Q: The target is the dihydrolipoyllysine-residue acetyltransferase component of the pyruvate dehydrogenase complex from Pseudomonadota, possibly just one domain of it.

Target sequence: MHIAPPKVRDYDYALFGDVEHVPLTRVRQVVGERVTASWMTVPHVAQFDEVDLGAVEAERERLRPEAAAAGVSLSVLPFVMKACAHALHAFPDFNASLDASGSTLIRKKYCHIAFAADTPIGLLAPVIRNVDTLSPMQIAIEIDSLAKRARSCTLSPADMEGACFTVSNLGALGGTGFIPIINAPEVGILGVARAARRVVEEDGKFVSRTVLPLSLVYDHRVIDGAVGGRFLAAVREHLCPPAQPPKPA

Starting minibinder: GEKEVFNRVIDILVAADLSDPFLIQVEHNAKNGMEEQLKELIEYIRKHPRNIRLLAKYKKEIRELAKETKNPYLKKFLEGVLEVIEEAQ

Folding the sequences together gives this model.
Amino acid sequence: MHIAPPKVRDYDYALFGDVEHVPLTRVRQVVGERVTASWMTVPHVAQFDEVDLGAVEAERERLRPEAAAAGVSLSVLPFVMKACAHALHAFPDFNASLDASGSTLIRKKYCHIAFAADTPIGLLAPVIRNVDTLSPMQIAIEIDSLAKRARSCTLSPADMEGACFTVSNLGALGGTGFIPIINAPEVGILGVARAARRVVEEDGKFVSRTVLPLSLVYDHRVIDGAVGGRFLAAVREHLCPPAQPPKPA
Amino acid sequence: GEKEVFNRVIDILVAADLSDPFLIQVEHNAKNGMEEQLKELIEYIRKHPRNIRLLAKYKKEIRELAKETKNPYLKKFLEGVLEVIEEAQ
Repeated sequence: MHIAPPKVRDYDYALFGDVEHVPLTRVRQVVGERVTASWMTVPHVAQFDEVDLGAVEAERERLRPEAAAAGVSLSVLPFVMKACAHALHAFPDFNASLDASGSTLIRKKYCHIAFAADTPIGLLAPVIRNVDTLSPMQIAIEIDSLAKRARSCTLSPADMEGACFTVSNLGALGGTGFIPIINAPEVGILGVARAARRVVEEDGKFVSRTVLPLSLVYDHRVIDGAVGGRFLAAVREHLCPPAQPPKPA
Repeated sequence: GEKEVFNRVIDILVAADLSDPFLIQVEHNAKNGMEEQLKELIEYIRKHPRNIRLLAKYKKEIRELAKETKNPYLKKFLEGVLEVIEEAQ
């Protein structure tokens, strides 16, 4: 099925002031068409949460000497990707794609996660393979390697294929939150916005916490809101485990 | 003109079900003379029989565009694609 976007009114903009006509390249036109197709054919549902980064920040500090020895910067992204790998295992319909007919859900038994990288030629999404088998430190090393190749425009096409799920980390550019577009035929994408300080009340005292805003976007043909909510809760709990977890009954 | 040749090359690659990153890389690499990266794109096609089968439908037109283009890097790329198609036939 092909869905065309609605036509926009044809204005004579020069009546309102000076204009510049900038032709889009054919590649930019095709990318726009495919993004539009994803938006129009995949029913996107977004769910938002914030995660207390205290545990992640403690672990980053513990790993600081190892990161320095490896020559890499250890951001929050490796920890988010690891949390997503855990959640994908627990909720296998997120680690899946509908086949071309729409009648079969293909659950993938591998866990490859793409991360968004801003490059001179556009936003690319290199893929880290088998994230479920990697430590956060190993993920950080892979991110550094792929990001360098993205910036130098030397990624191969193979570096950008096979993802089960995508993490779009805009960092400071993500504002307080955003809704990423699903990279069809994946069924989910996690947006990571700008970490912020929040004052919260705990036991009658005001304390400062660093929180990370998250947005989970999923294909409502495959994922319902309860499953979406549980997936996001699993990501949050992996990043911020309870101080005293309940004992098994 | 050359813009129209390039646009038609992109349309053929779209019809062959090649990805947005592939298209972006063809544009960048042909424009900037990145010969090694263009060879990697040809090697990618060689490893993907479905893309080869789809490209083969346009073999005659790819040959015509390779003759028509004034960009020597795009010409080499198209000739490499033709070689891959012919190897598979």

How does this design sit?

A: Binder helix 1 lies against target R26, V27 and V30. Helix 2 runs through the middle of the site, touching target V27, V31, R34, I121 and M160, among others. Helix 3 meets the target loop residues T154 and E161, along with P157. All structures here are computed, and every effect rests on a structure prediction model's interface score, not on measurement.

Q: What does D11G+Q25S do to the binder?

A: It scores below the starting design. In helix 1, glycine gives up D11's salt bridge with target R26. In helix 2, serine is apparently too short to keep Q25's hydrogen bond to the backbone of target L155. Either loss could be responsible.

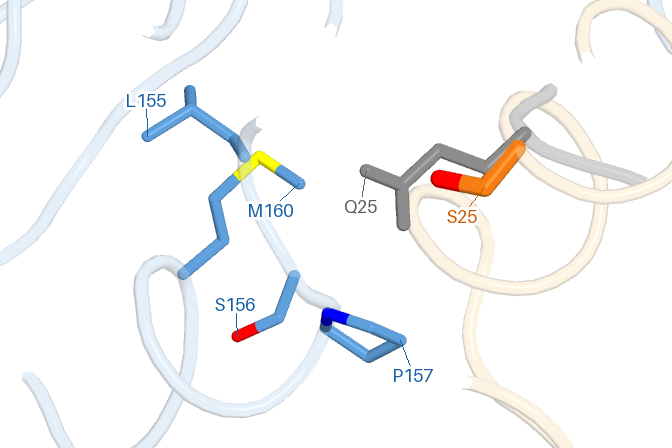
Q25S is shown near target L155, S156, P157 and M160, with the old side chain gray, the new one orange and target residues blue. In every panel, a dashed line is a polar contact in that particular model; some don't hold up in repeat predictions, and the text doesn't count them.

Q: How does L18I+E27N fare?

A: This candidate is far inferior by the score. Binder loop position 18 still bonds to target R34 through its backbone. In helix 2, the shorter asparagine stays against target V27 but loses E27's hydrogen bond and packing with target T25, making it the likelier cause.

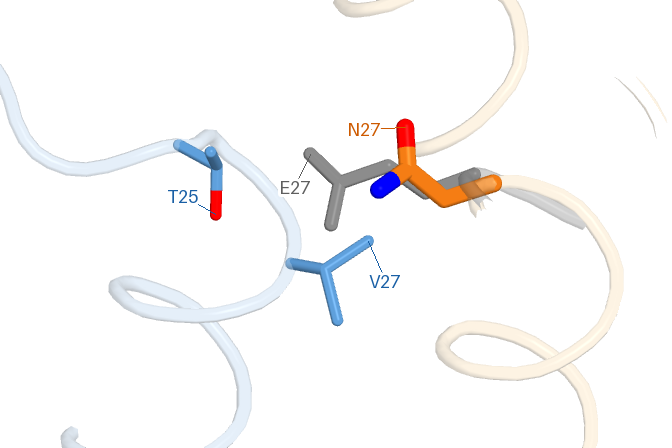
E27N is shown with target T25 and V27.

Q: And L23W+H28F, both in helix 2?

A: The pair is predicted to weaken binding greatly. Binder L23 normally rests on target V27 and V30, and H28 on target I121 and C153. Tryptophan may be too bulky, or histidine's polarity may matter, but the candidate cannot be placed reliably enough to tell.

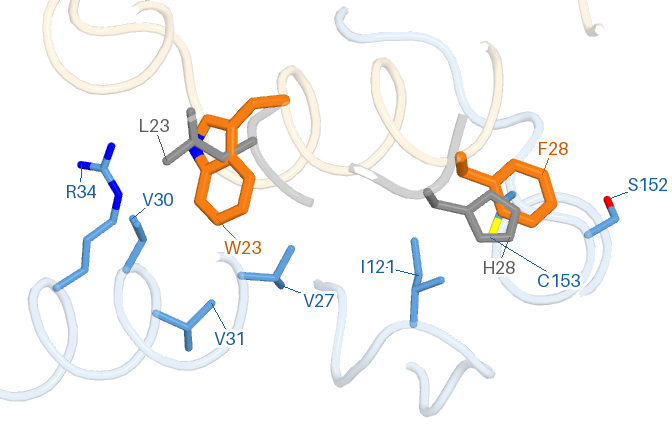
L23W and H28F appear among target V27, V30, V31, R34, I121 and C153.

Q: What about N7K+Q37E?

A: It scores below the starting design. Binder position 7 still touches target R26, and position 37, in helix 3, still touches target T154, so the contacts don't explain the drop. Lysine's positive charge beside an arginine is one possible cost.

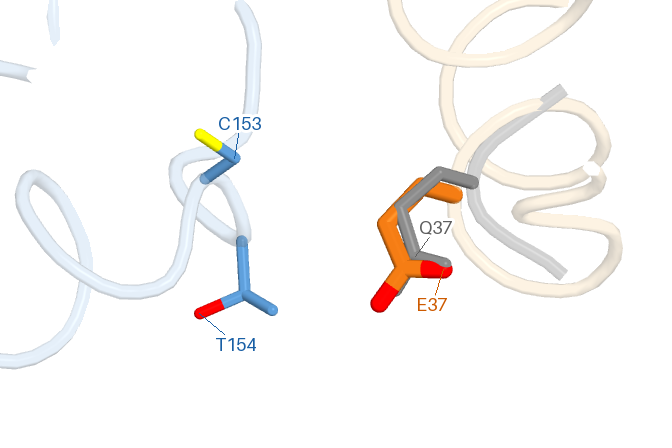
Q37E is drawn beside target C153 and T154.

Q: What happens with I24T+Q25R?

A: The score falls far below that of the start. Arginine preserves the hydrogen bond to the backbone of target L155. The smaller, more polar threonine, however, loses target I121 and only grazes target V27. Lost hydrophobic packing is a plausible cause, though the added charge may contribute.

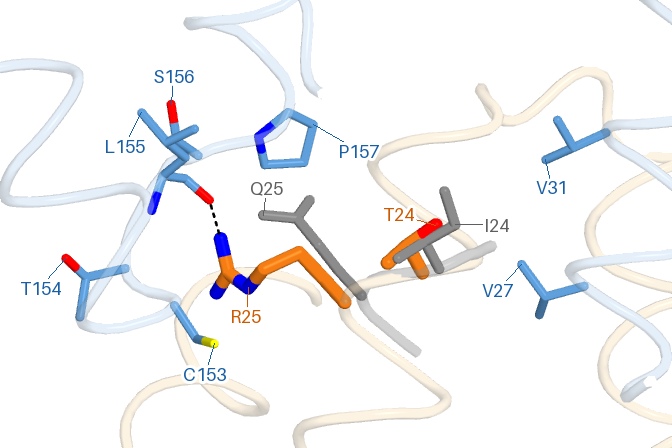
Q25R and I24T are shown with target V27, V31 and C153 through P157.

Q: How about E27L+Q37I?

A: Binding is predicted to weaken sharply. Leucine cannot hydrogen bond to target T25 and makes no lasting contact, while isoleucine touches target C153 instead of T154. The whole binder shifts: its S19 and P21 pick up target R34 and its F22 finds target I121, but its I10, L18 and D20 each lose a contact. Exchanging these polar side chains for hydrophobic ones seems to unsettle the original seating.

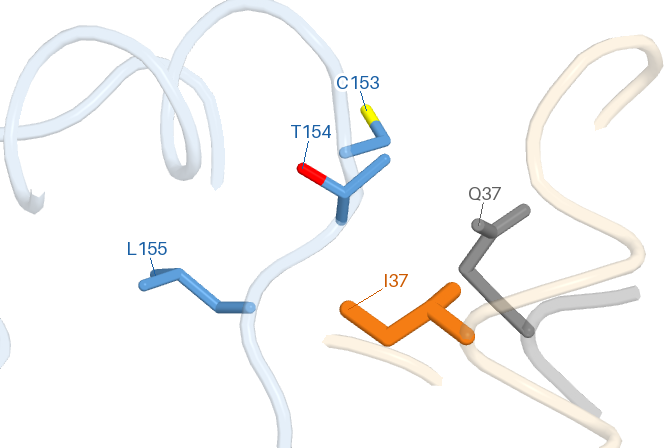
Q37I appears with target C153, T154 and L155.

Q: What comes of V14P+D20I?

A: By the score, it is greatly inferior to the start. Isoleucine still lies against target V31 and R34 but cannot form D20's salt bridge with R34. Proline keeps touching target V30, yet may distort the end of helix 1. Binder L18 also loses its backbone bond to that arginine, and binder L23 leaves target V27.

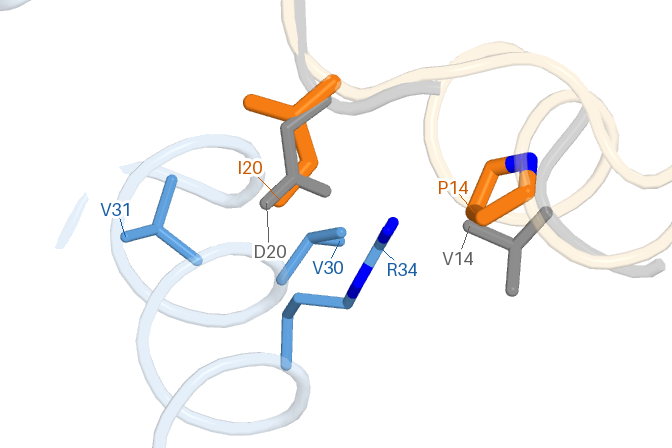
D20I and V14P are drawn with target V30, V31 and R34.

Q: And D20N+P21A, at the start of helix 2?

A: This candidate scores above the start and becomes the best design so far, so both replacements carry forward. Asparagine stays on target V31 and meets target R34 with a hydrogen bond in place of the salt bridge. Alanine keeps proline's contact with target M160, while binder I24 loses target V27. The contacts offer no clear reason for the gain, but they suggest position 20 can do without a charge.

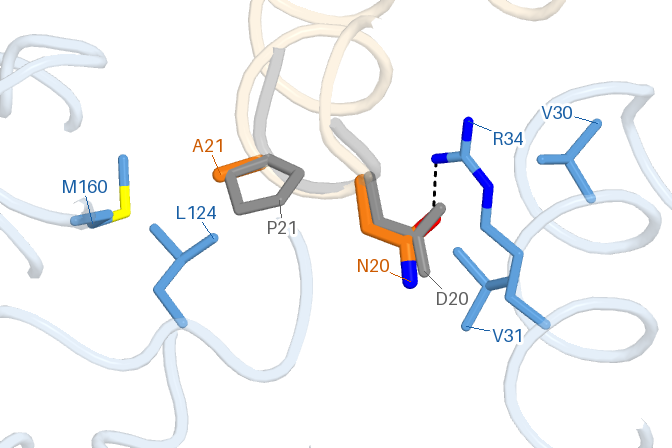
D20N and P21A are shown with target V30, V31, R34, L124 and M160.

Q: What does N20L+E27S do from there?

A: It is inferior by the score to the best design so far. Leucine keeps target V31 but cannot hydrogen bond to target R34, and serine no longer reaches target T25. Binder F6 and L23 also come off target V27. With two polar links gone, neither replacement can be singled out.

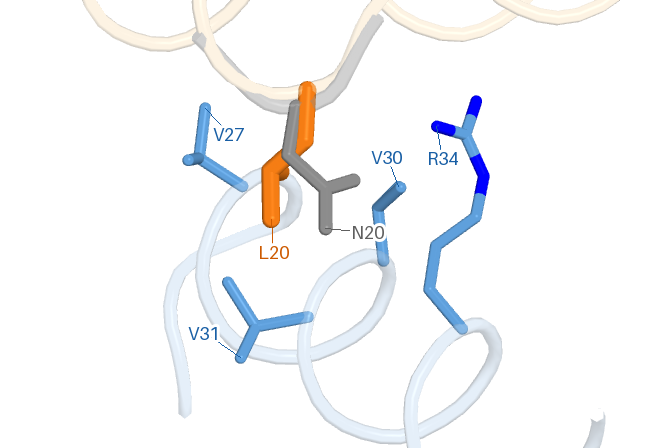
N20L appears with target V27, V30, V31 and R34.

Q: How does D11A+N20M compare?

A: It scores far below the best design so far. Alanine loses target R26, methionine touches target V31 and R34 without a hydrogen bond, and binder F6 leaves target V27. Two target arginines thus lose a side-chain partner, and nonpolar contact appears to be a poor substitute.

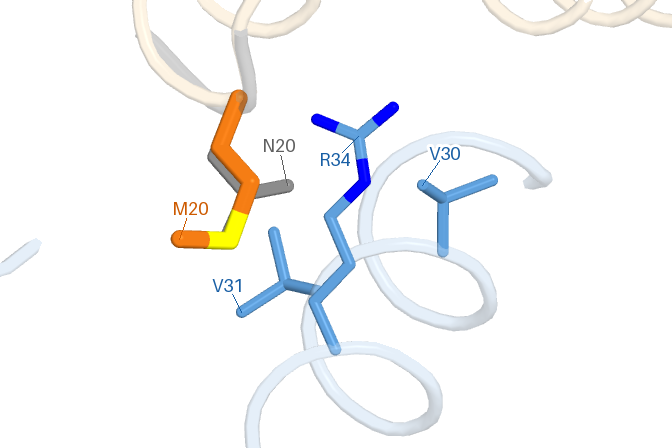
N20M is drawn near target V30, V31 and R34.

Q: What about D11N+F22M?

A: The score is about level, and neither replacement is kept. Asparagine turns the salt bridge with target R26 into a hydrogen bond, and methionine takes over phenylalanine's contact with target P157. Binder Q25 gains target M160, while binder E27 loses its packing on target T25. Taken with the glycine and alanine candidates, this suggests that position 11 benefits from a polar partner for the arginine, charged or not.

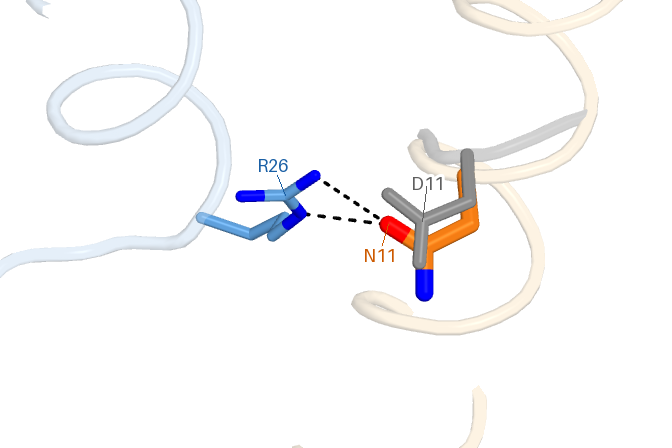
D11N is shown with target R26.

Q: What is the effect of Q25F+H48R?

A: It is predicted to strengthen binding, and both replacements enter the best design so far. Phenylalanine trades glutamine's hydrogen bond for broad packing against target I121, L124, L155, S156, P157 and M160, a largely nonpolar patch that suits an aromatic ring. In the loop after helix 3, H48 only brushes target E161, whereas the longer, positive arginine forms a salt bridge with it. Binder Y44 also gains target A158. Both replacements look useful, but their shares cannot be separated.

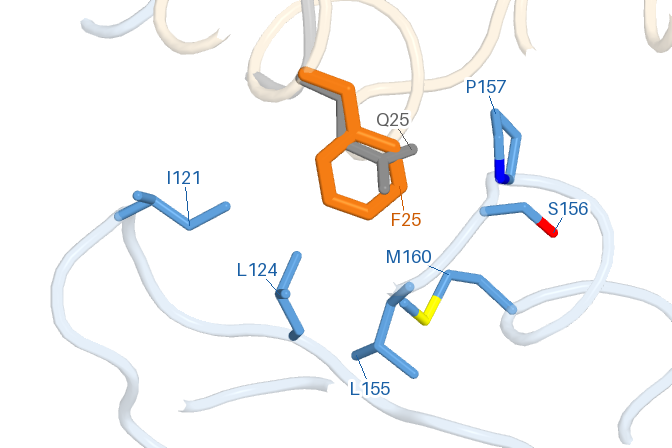
Q25F is shown among target I121, L124, L155, S156, P157 and M160.

Q: And L41T+K67R?

A: It scores about the same as the best design so far and is not adopted. The smaller threonine in helix 3 loses target P157, but neighboring binder E40 gains a hydrogen bond to target S156, perhaps compensating. Binder E27 loses its packing on target T25. Position 67, in helix 4, has no stable target contact either way.

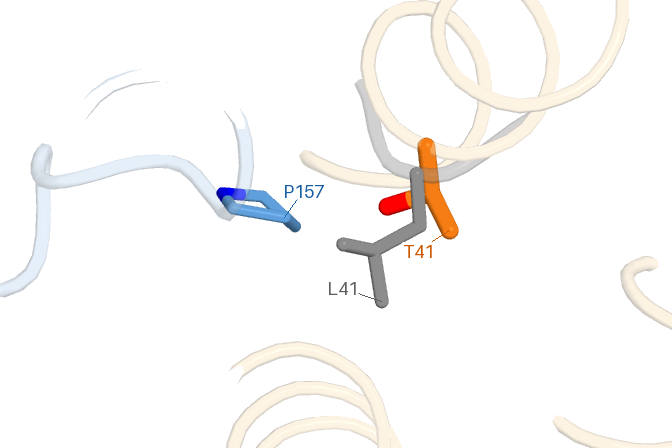
L41T is drawn with target P157.

Q: How does N7A+R50H fare?

A: Predicted binding is essentially unchanged, so the best design so far stands. Alanine still touches target R26, and binder D11 adds packing against that arginine, suggesting that asparagine's amide is dispensable. Position 50, in helix 4, stays off the target.

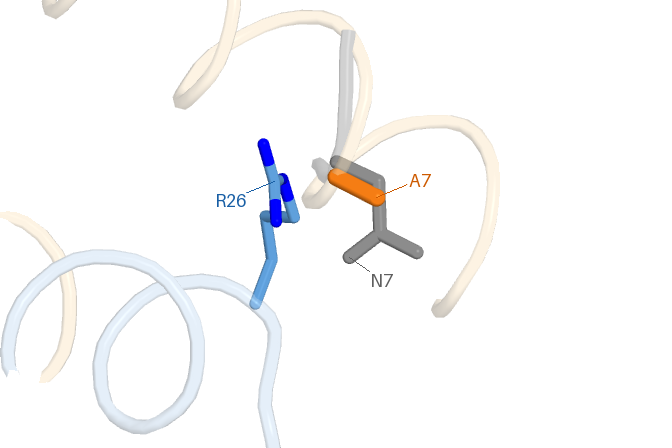
N7A appears beside target R26.

Q: What does F22V+N51Q give?

A: It is roughly tied by the score and is set aside. Valine holds the contact with target P157, as methionine does, so an aromatic ring seems unnecessary here. Binder A21 also reaches that proline, while binder H28 loses target C153. Neither residue at position 51 engages the target.

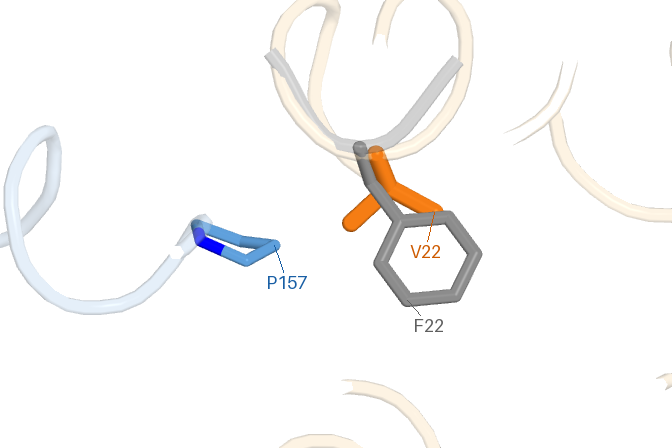
F22V is shown with target P157.

Q: What about L18F+K57L?

A: The score hardly moves, and the best design so far stays. Position 18 keeps its backbone bond to target R34, as it does with isoleucine, and position 57 in helix 4 makes no lasting contact. Binder F6 loses target V27, while binder D11 gains packing on target R26, I24 reaches target L124, and Q37 bonds to the backbone of target C153. These changes may balance out.

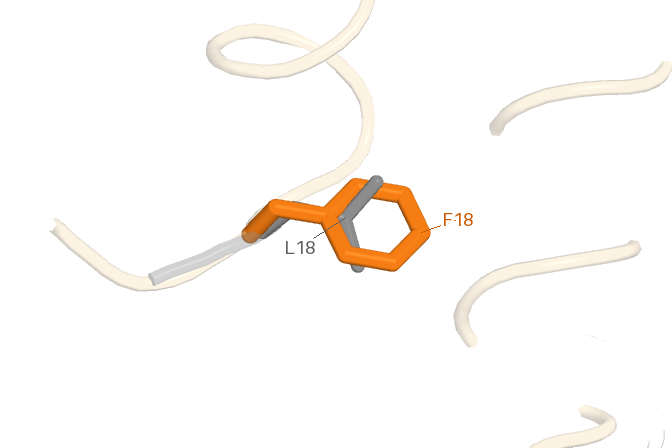
L18F is shown with no target residue near enough to be drawn.

Q: Which design is best overall?

A: The one carrying D20N+P21A+Q25F+H48R, which scores above the start and has a confidently predicted interface.

Final sequence: GEKEVFNRVIDILVAADLSNAFLIFVEHNAKNGMEEQLKELIEYIRKRPRNIRLLAKYKKEIRELAKETKNPYLKKFLEGVLEVIEEAQ

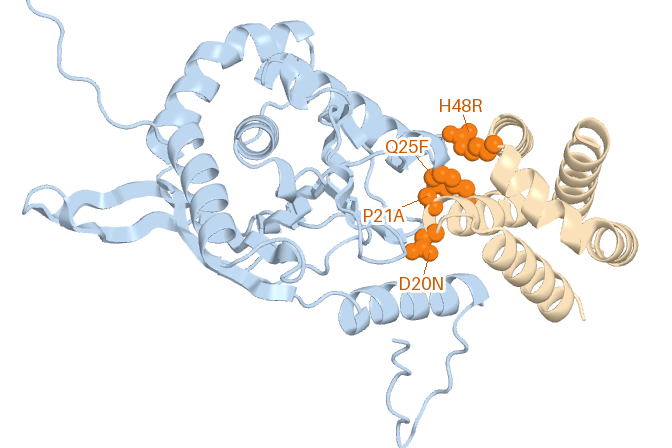
The whole final complex is shown with the target pale blue, the binder pale orange and the side chains that differ from the start as orange spheres.

Q: What does this target want from a binder?

A: The predictions favor a hydrophobic center with polar partners around it, though paired replacements make each position's role an inference. In the center, binder F25 covers the patch around target L124 and M160, with I24 and H28 on target I121. Binder F6, I10, V14 and L23 cover target V27 and V30.

Around that center, the predictions favor aspartate or asparagine at binder position 11 for target R26, asparagine at 20 for target R34, and glutamate at 27 for target T25. Binder Y44 and R48 both engage target E161. There appears to be more freedom at binder position 22, where several nonpolar side chains serve, and at 18, which bonds through its backbone.

The changes to avoid are those in lower-scoring candidates: glycine or alanine at 11, hydrophobic residues at 20, and shortening or removing the polar group at 27. Proline at 14, extra bulk at 23 and 28, threonine at 24, and replacing Q37 also call for caution.